Mutations in a minibinder designed against a papain-family peptidase

The target is a rosid protein annotated as containing a peptidase C1A papain C-terminal domain, and the sequence used may be just one domain of it. The site is a surface of several strands and their neighboring loops, faced by an 80-residue minibinder. All structures and binding effects described here are computational predictions, not measurements.

Target sequence: SNTQSSDYLAATISGYETIPSNDEEALLKAVSQQPVSTVIDGSGYVFKYYSGGVFDGECGTEMSHAVAIVGYGINEEGTKYWLVKNSWGESWGENGYMRIKRDVDAPEGMCGLARLAFYPLA

Starting binder sequence: MRELVVLKNLDVSMKKVKNKKGEEVYEITVVELYYDPDEKKYYVVTSRLPLSFFEGGRIDLSDPKYKDYITIKEVEVDLR

Backbone model:
């Protein structure tokens, strides 16, 4: 493979930037510019069996599962949400996606999603 | 320096792995599609990094110590 030539590799990806922890406003700015990877507590029963709607069920803040935040919005009832792409197949959630409540009181965000988030620099 | 354009996040996942010392740690895998507009080529970039690397803030992957954590594979995209 030619994927690791020194000059080409140096031009391709420079790393990852992390978003200030526990700051959903900073997270929103980053998500508005590109998809953002984040780590959440995906260990809860309610999370694992999520089937649709804006999730606001019980979850902790354990950093145990990684997902991508690909957007955000507000539903018809005025509930703010993040649009999350999961890796558990299209039968989970809303065709493999999840809407999860945004701008909650806890600074860590729902399921700890604002604790450790990052995006690629390149 | 040439900049690639991130086109799409293809996957992000996390799993337990064993490090060189045999200890179980979490590893984050990030898979993304990149485009080089100068060469008009597409690449799948896969990073496999311990969770602890992200807790220290920005990660500079140009540092040679990270070279074995990244795979870059040229791919062809059918544009028809």
């Amino acid at each position: 493979s030619n994927t690791q030539s020194s000059d080409y590799l140096a031009a391709t990806i420079s790393g990852y930037e992390t978003i200030p922890s526990n700051d959903e406003e900073a997270l929103l700015k980053a998500v508005s510019q590109q998809p953002v990877s984040t780590v959440i507590d995906g260990s809860g029963y309610v999370f694992k069996y999520y089937s649709g709607g804006v999730f606001d069920g019980e979850c902790g803040t354990e950093m145990s599962h990684a997902v991508a935040i690909v957007g955000y919005g507000i539903n018809e009832e005025g509930t703010k949400y993040w649009l999350v792409k999961n890796s558990w197949g299209e039968s989970w959630g809303e065709n493999g996606y999840m809407r999860i409540k945004r701008d909650v009181d806890a600074p860590e965000g729902m399921c700890g999603l604002a604790r450790l988030a990052f995006y690629p620099l390149a | 320096m040439r900049e690639l354009v991130v086109l799409k996040n293809l996957d992000v996942s996390m799993k337990k792995v064993k490090n060189k010392k045999g200890e179980e740690v979490y590893e984050i895998t990030v898979v993304e599609l990149y485009y080089d507009p100068d060469e008009k080529k597409y690449y799948v970039v896969t990073s496999r990094l311990p969770l602890s690397f992200f807790e220290g803030g920005r990660i500079d992957l140009s540092d040679p110590k990270y070279k074995d954590y990244i795979t870059i594979k040229e791919v062809e995209v059918d544009l028809r």

Each mutation is made in the binder, on the running best, which is initially the starting design. The running best stays as it is unless a mutant is said to replace it.

F54S alters a residue of the binder's helix that lies against target Tyr16, Leu116 and Phe118. Predicted affinity declines from the running best. The binder shifts, Ser54 makes a backbone hydrogen bond with target Ser21, and binder Ser47 loses its hydrogen bond to target Tyr16. A small polar side chain probably cannot cover the hydrophobic patch that the ring occupied.

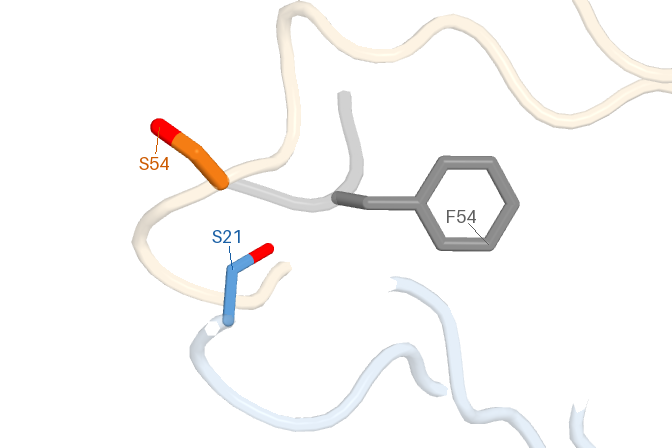
F54S near target Ser21, with the old binder laid onto the new pose, the old side chain gray, the new one orange and the target blue. The close-ups each come from a single predicted structure, whose polar contacts are dashed; the text goes by what most predictions agree on, which may be fewer bonds.

L10I changes a first-strand leucine that only grazes target Lys85. Set against the running best, the variant is indistinguishable in predicted binding. Isoleucine is just as peripheral, and a new salt bridge elsewhere, from binder Lys67 to target Asp7, brings no evident benefit.

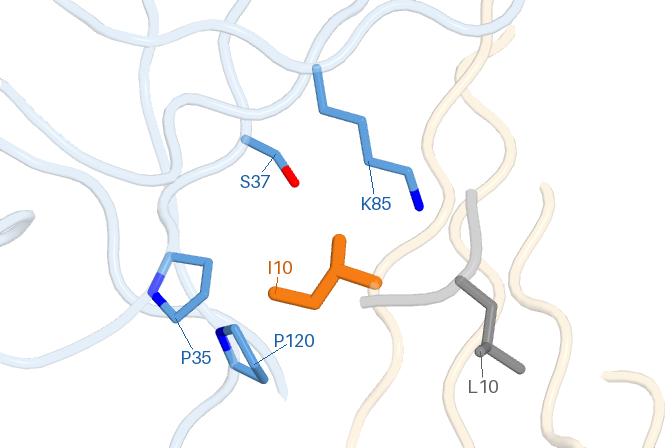
L10I with target Pro35, Ser37, Lys85 and Pro120.

K8E reverses the charge of a first-strand residue with no consistent target contact. It strengthens the predicted interaction and becomes the running best. Glu8 has no consistent partner in this model either, so the contacts do not explain the gain, although a longer-range electrostatic effect is possible.

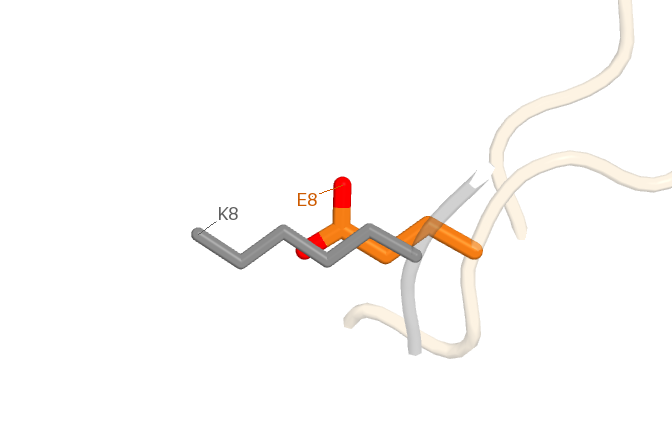
K8E, with no target residue close enough to be drawn.

L10K puts a positive charge in place of the leucine that brushes target Lys85. The change seems to do nothing to modelled binding. Lys10 is equally marginal, suggesting that this position is too loosely engaged for its chemistry to matter much.

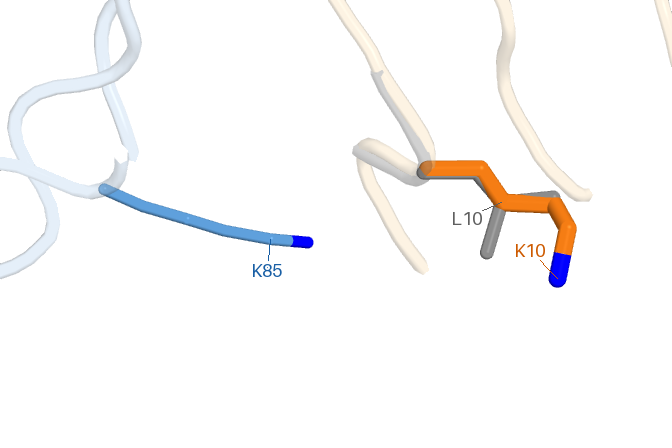
L10K beside target Lys85.

R2K replaces an arginine near the binder's N-terminus that rests on target Tyr8. For predicted binding, it is neutral. Lysine keeps the charge but only skims target Tyr8 and Thr12, so the arginine's packing probably contributes little.

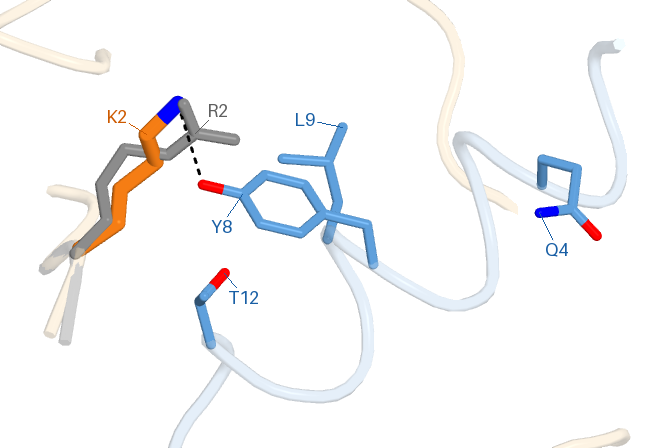
R2K with target Gln4, Tyr8, Leu9 and Thr12.

L51M changes a helix residue in contact with target Leu116. Predicted affinity shows no departure from the running best. Met51 retains that contact and also reaches target Met63, apparently serving as an equivalent hydrophobic side chain.

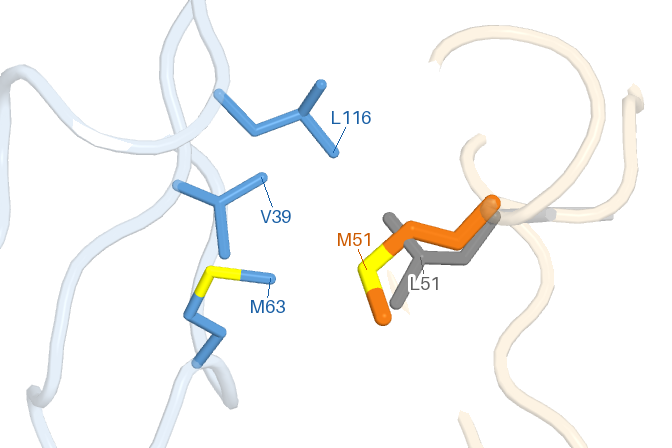
L51M with target Val39, Met63 and Leu116.

F54M substitutes a flexible hydrophobic chain for the ring lying on target Tyr16, Leu116 and Phe118. Compared with the running best, the variant's predicted binding is inferior. Met54 sits against target Ser21 and Arg115 in a shifted pose, and binder Val6 and Val12 lose contacts. Since serine also gives a decline, the patch seems to need the ring's broad, rigid shape as well as hydrophobicity.

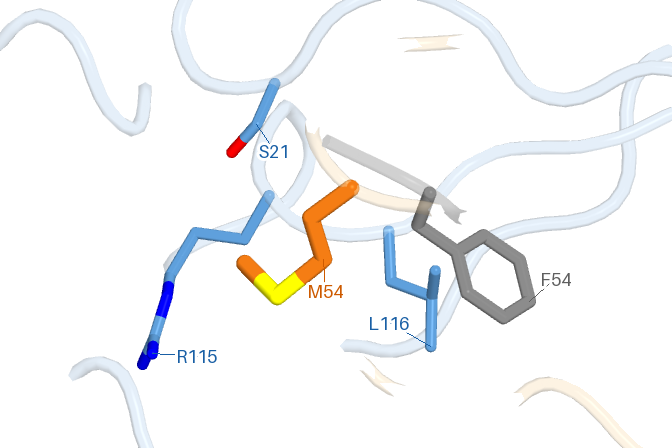
F54M with target Ser21, Arg115 and Leu116, the old binder laid onto the new pose.

D11Y replaces a first-strand aspartate at the fringe of target Ser87. It leaves the predicted interaction unchanged. Tyr11 settles against Ser87 and binder Asn9 gains a hydrogen bond to target Ser37, while binder Val12 loses contact with Ser37. These small changes may offset one another.

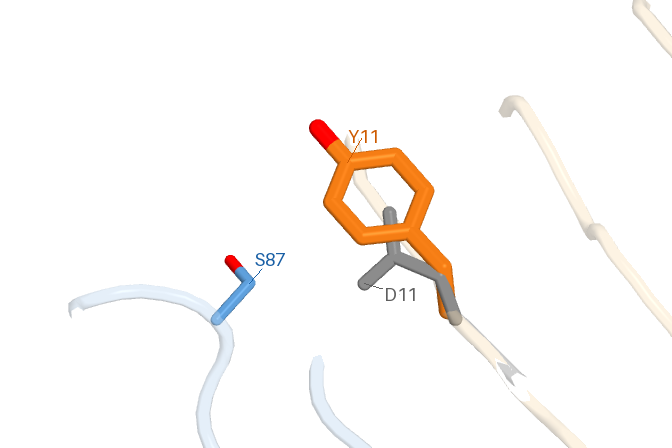
D11Y beside target Ser87.

L61M alters a binder loop residue that lies along target Ile13, Gly15 and Tyr16 and makes a backbone hydrogen bond with target Ser14. The change seems to help modelled binding, and it is carried forward with K8E as the running best. Met61 keeps the same partners, and its unbranched chain may fit this strand more comfortably. The hydrogen bond from binder Asn9 to target Ser37 also appears, but it accompanied D11Y without a gain and is a doubtful explanation.

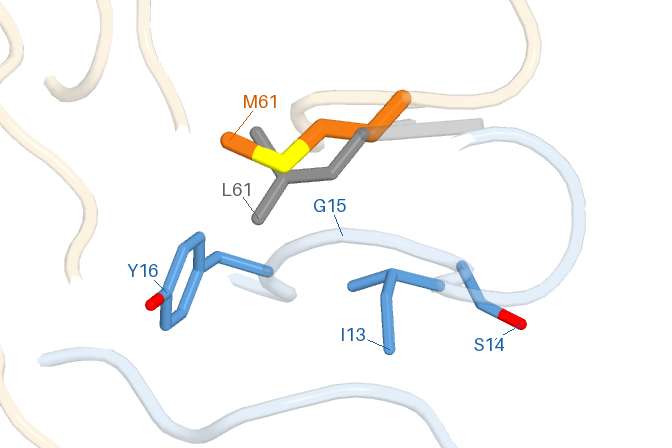
L61M with target Ile13, Ser14, Gly15 and Tyr16.

S47F replaces a third-strand serine that touches and hydrogen-bonds to target Tyr16. Its predicted effect on binding is neutral. Phe47 contacts target Tyr16, Phe118 and Pro120, but the binder moves and its Val6 leaves Pro120. The added packing probably just compensates for the lost hydrogen bond and displaced contacts.

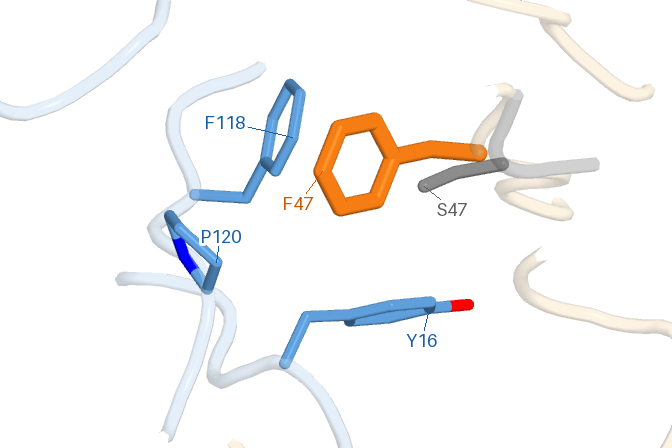
S47F with target Tyr16, Phe118 and Pro120, the old binder laid onto the new pose.

Y34E changes a second-strand tyrosine that rests on target Ile13. Predicted affinity falls below that of the running best. Glu34 loses Ile13 and only grazes target Ser14, and the hydrogen bond from binder Glu32 to target Tyr16 disappears. A carboxylate is likely a poor substitute for a ring on this nonpolar surface.

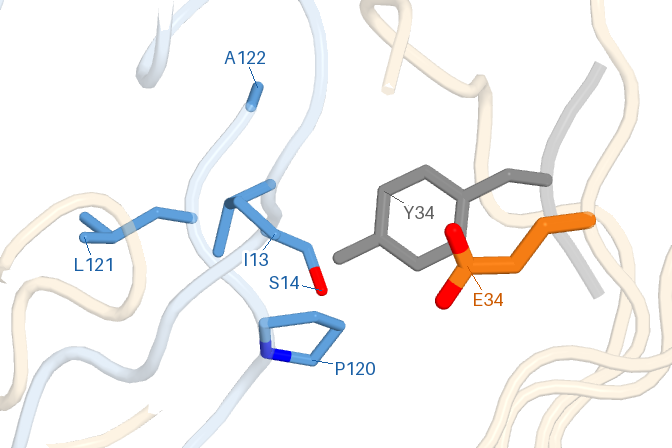
Y34E with target Ile13, Ser14, Pro120, Leu121 and Ala122.

D11L makes the binder residue that brushes target Ser87 aliphatic. The variant cannot be told apart from the running best in predicted binding. Leu11 is just as weakly engaged, and with aspartate, tyrosine and leucine all comparable, the position appears permissive.

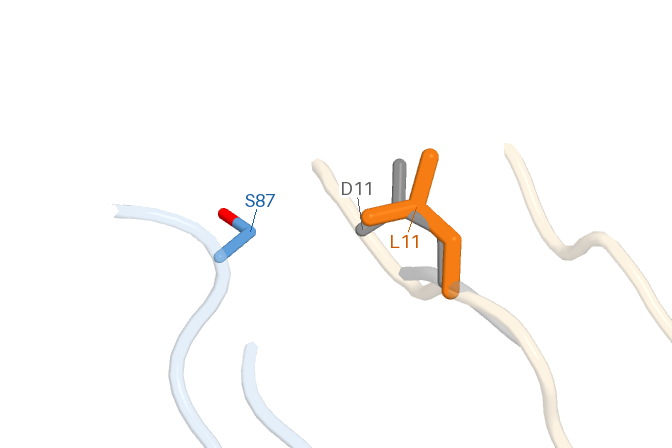
D11L beside target Ser87.

R2A removes most of the side chain resting on target Tyr8. It leaves the modelled interaction about as strong as before. Ala2 makes only glancing contact with target Tyr8 and Thr12, suggesting that neither length nor positive charge is needed here.

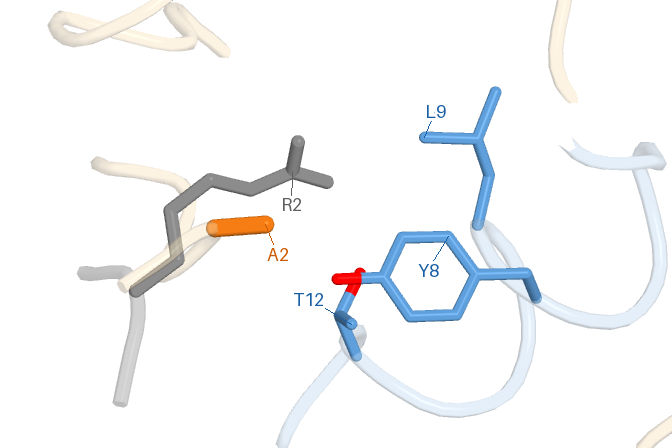
R2A with target Tyr8, Leu9 and Thr12.

S62I changes a binder loop serine in faint contact with target Ile13 and Ser14. It appears to make no difference to predicted binding. Ile62 merely skims Ser14, so the added hydrophobic bulk probably finds little surface to bury.

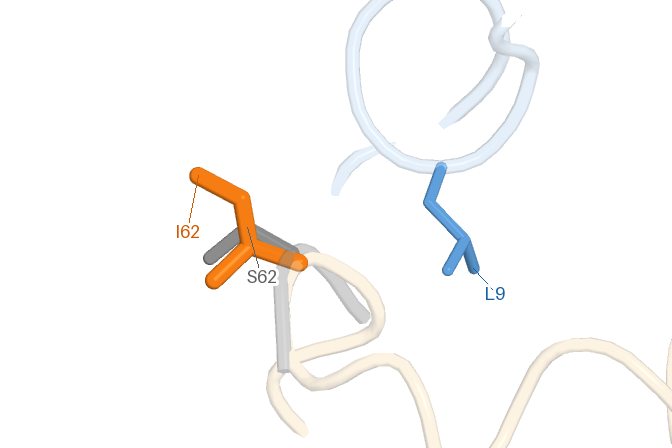
S62I with target Leu9.

I70L replaces a fourth-strand isoleucine that lightly touches target Ala10 and Ile13. For computed binding, the mutation is neutral. Leu70 sits more firmly against both residues, but tighter packing at this margin seems to add little.

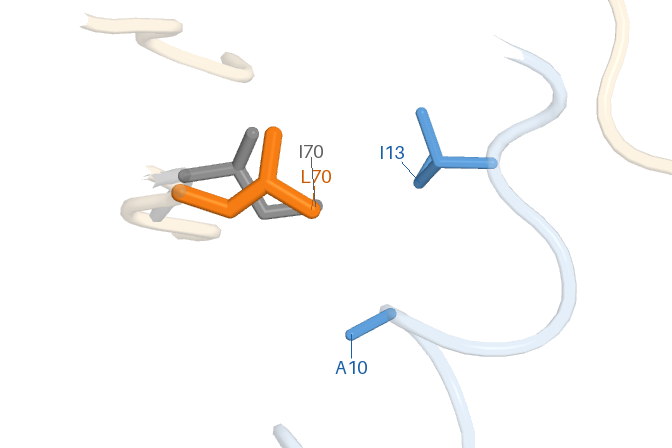
I70L with target Ala10 and Ile13.

Y34F removes the hydroxyl from the ring resting on target Ile13. Predicted affinity improves, and the mutant becomes the running best, retaining K8E and L61M. Phe34 keeps Ile13 and adds target Pro120, while binder Leu4, Val6 and Asn9 gain contacts and a few others lapse. Taken with the decline for glutamate, this suggests that the site prefers a wholly nonpolar ring, which has no hydroxyl to strip of water.

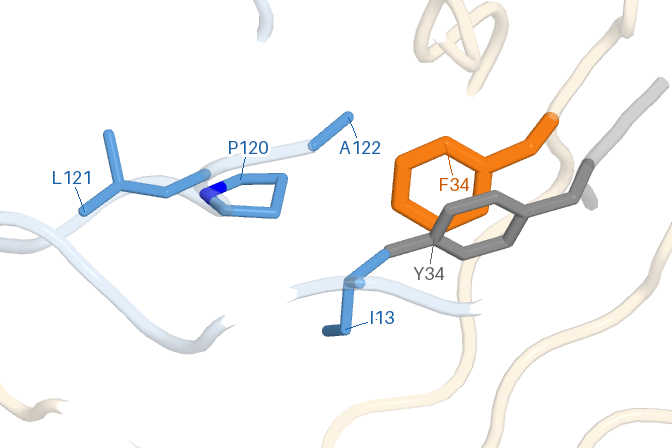
Y34F with target Ile13, Pro120, Leu121 and Ala122.

M14K replaces a first-strand methionine lying against target Val39 and Ser64. Set against the running best, its predicted binding is far inferior. Lys14 loses both partners and only brushes target Met63, while the binder shifts and its Val6 leaves target Gln34 and Pro120. Burying a charge beside Val39 would be costly, which may be why a hydrophobic anchor gives way.

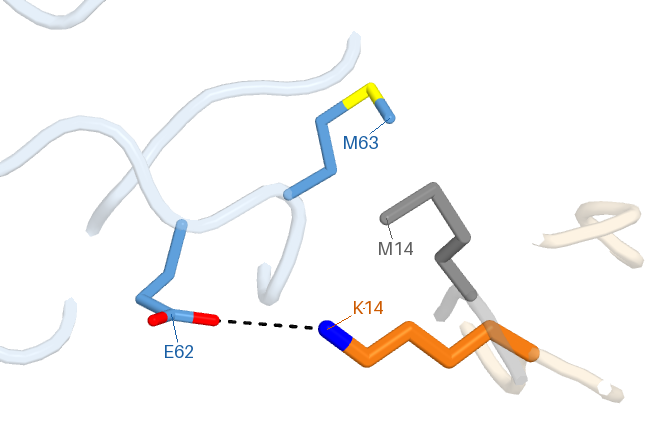
M14K with target Glu62 and Met63, the old binder laid onto the new pose.

L51V shortens a helix residue that, in the current model, only grazes target Leu116. It greatly weakens the predicted interaction. Val51 lightly touches target Met63 and Leu116, so its own contacts do not account for so large a loss. Elsewhere, binder Leu49 leaves target Phe118 and binder Glu32 loses its hydrogen bond to target Tyr16. Valine is β-branched and less suited to helices than leucine or the tolerated methionine, and it may unsettle the local packing.

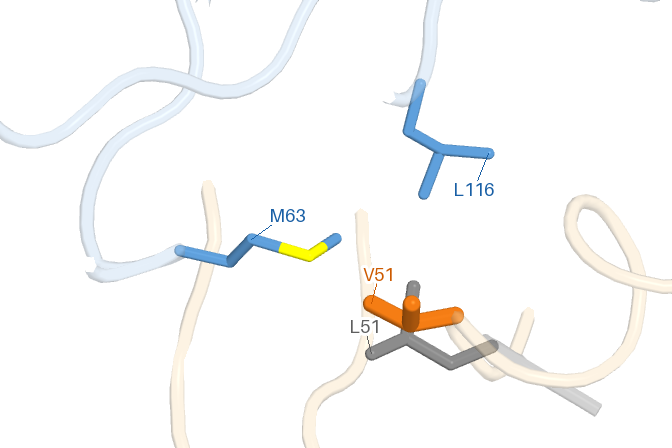
L51V with target Met63 and Leu116.

R2W places a large aromatic at the arginine that now rests on target Ala10. The change seems to have no effect on modelled binding. Trp2 scarcely reaches Ala10, which agrees with the lysine and alanine mutants in suggesting that this terminus contributes little.

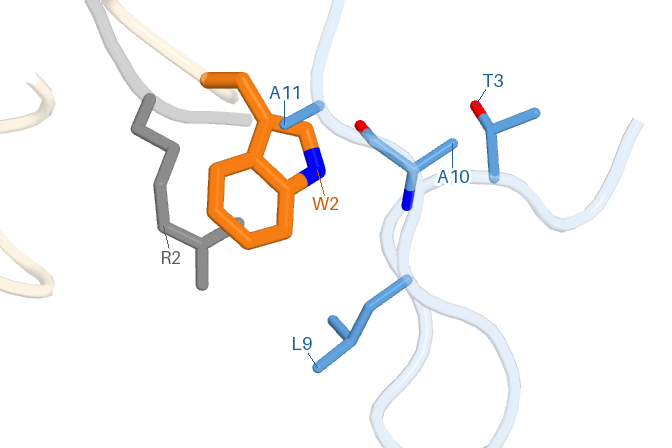
R2W with target Thr3, Leu9, Ala10 and Ala11.

The best design overall is K8E+L61M+Y34F, which is predicted to bind far better than the starting design and has a confidently modelled interface. In this model binder Glu8 forms a salt bridge with target Lys85, a possible rationale for K8E, although the bridge was not seen when that mutation was introduced.

Final binder sequence: MRELVVLENLDVSMKKVKNKKGEEVYEITVVELFYDPDEKKYYVVTSRLPLSFFEGGRIDMSDPKYKDYITIKEVEVDLR

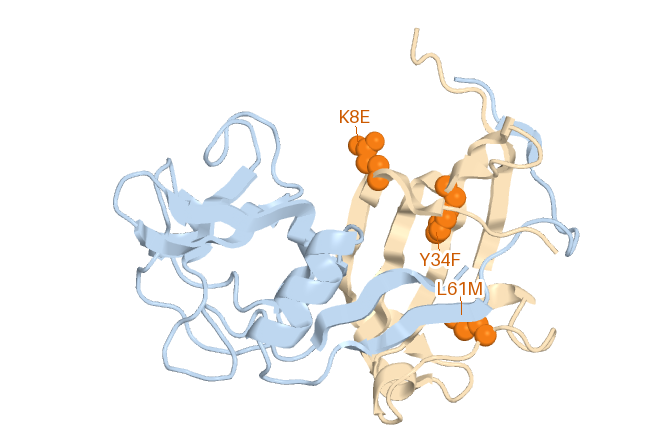
The final complex, with the target pale blue, the binder pale orange and side chains that differ from the start as orange spheres.

Against this target, the predictions favor a binder that covers several hydrophobic patches. They favor an aromatic ring at binder position 54 over target Leu116 and Phe118, phenylalanine at 34 against target Ile13 and Pro120, and methionine at 14 on target Val39. Binder position 51 does best with leucine or methionine, position 61 with methionine along target Gly15 and Tyr16, and position 8 with glutamate rather than lysine. Backbone hydrogen bonds to target Ser14 and Tyr16, and the packing of binder Val12, Ile28 and Val30, also support the modelled interface, although their importance is untested.

The changes to avoid, by these predictions, are lysine at binder position 14, glutamate at 34, valine at 51 and loss of the ring at 54. Binder positions 2, 10, 11, 47, 62 and 70 tolerate the substitutions tried, and added contact there does not by itself improve predicted binding.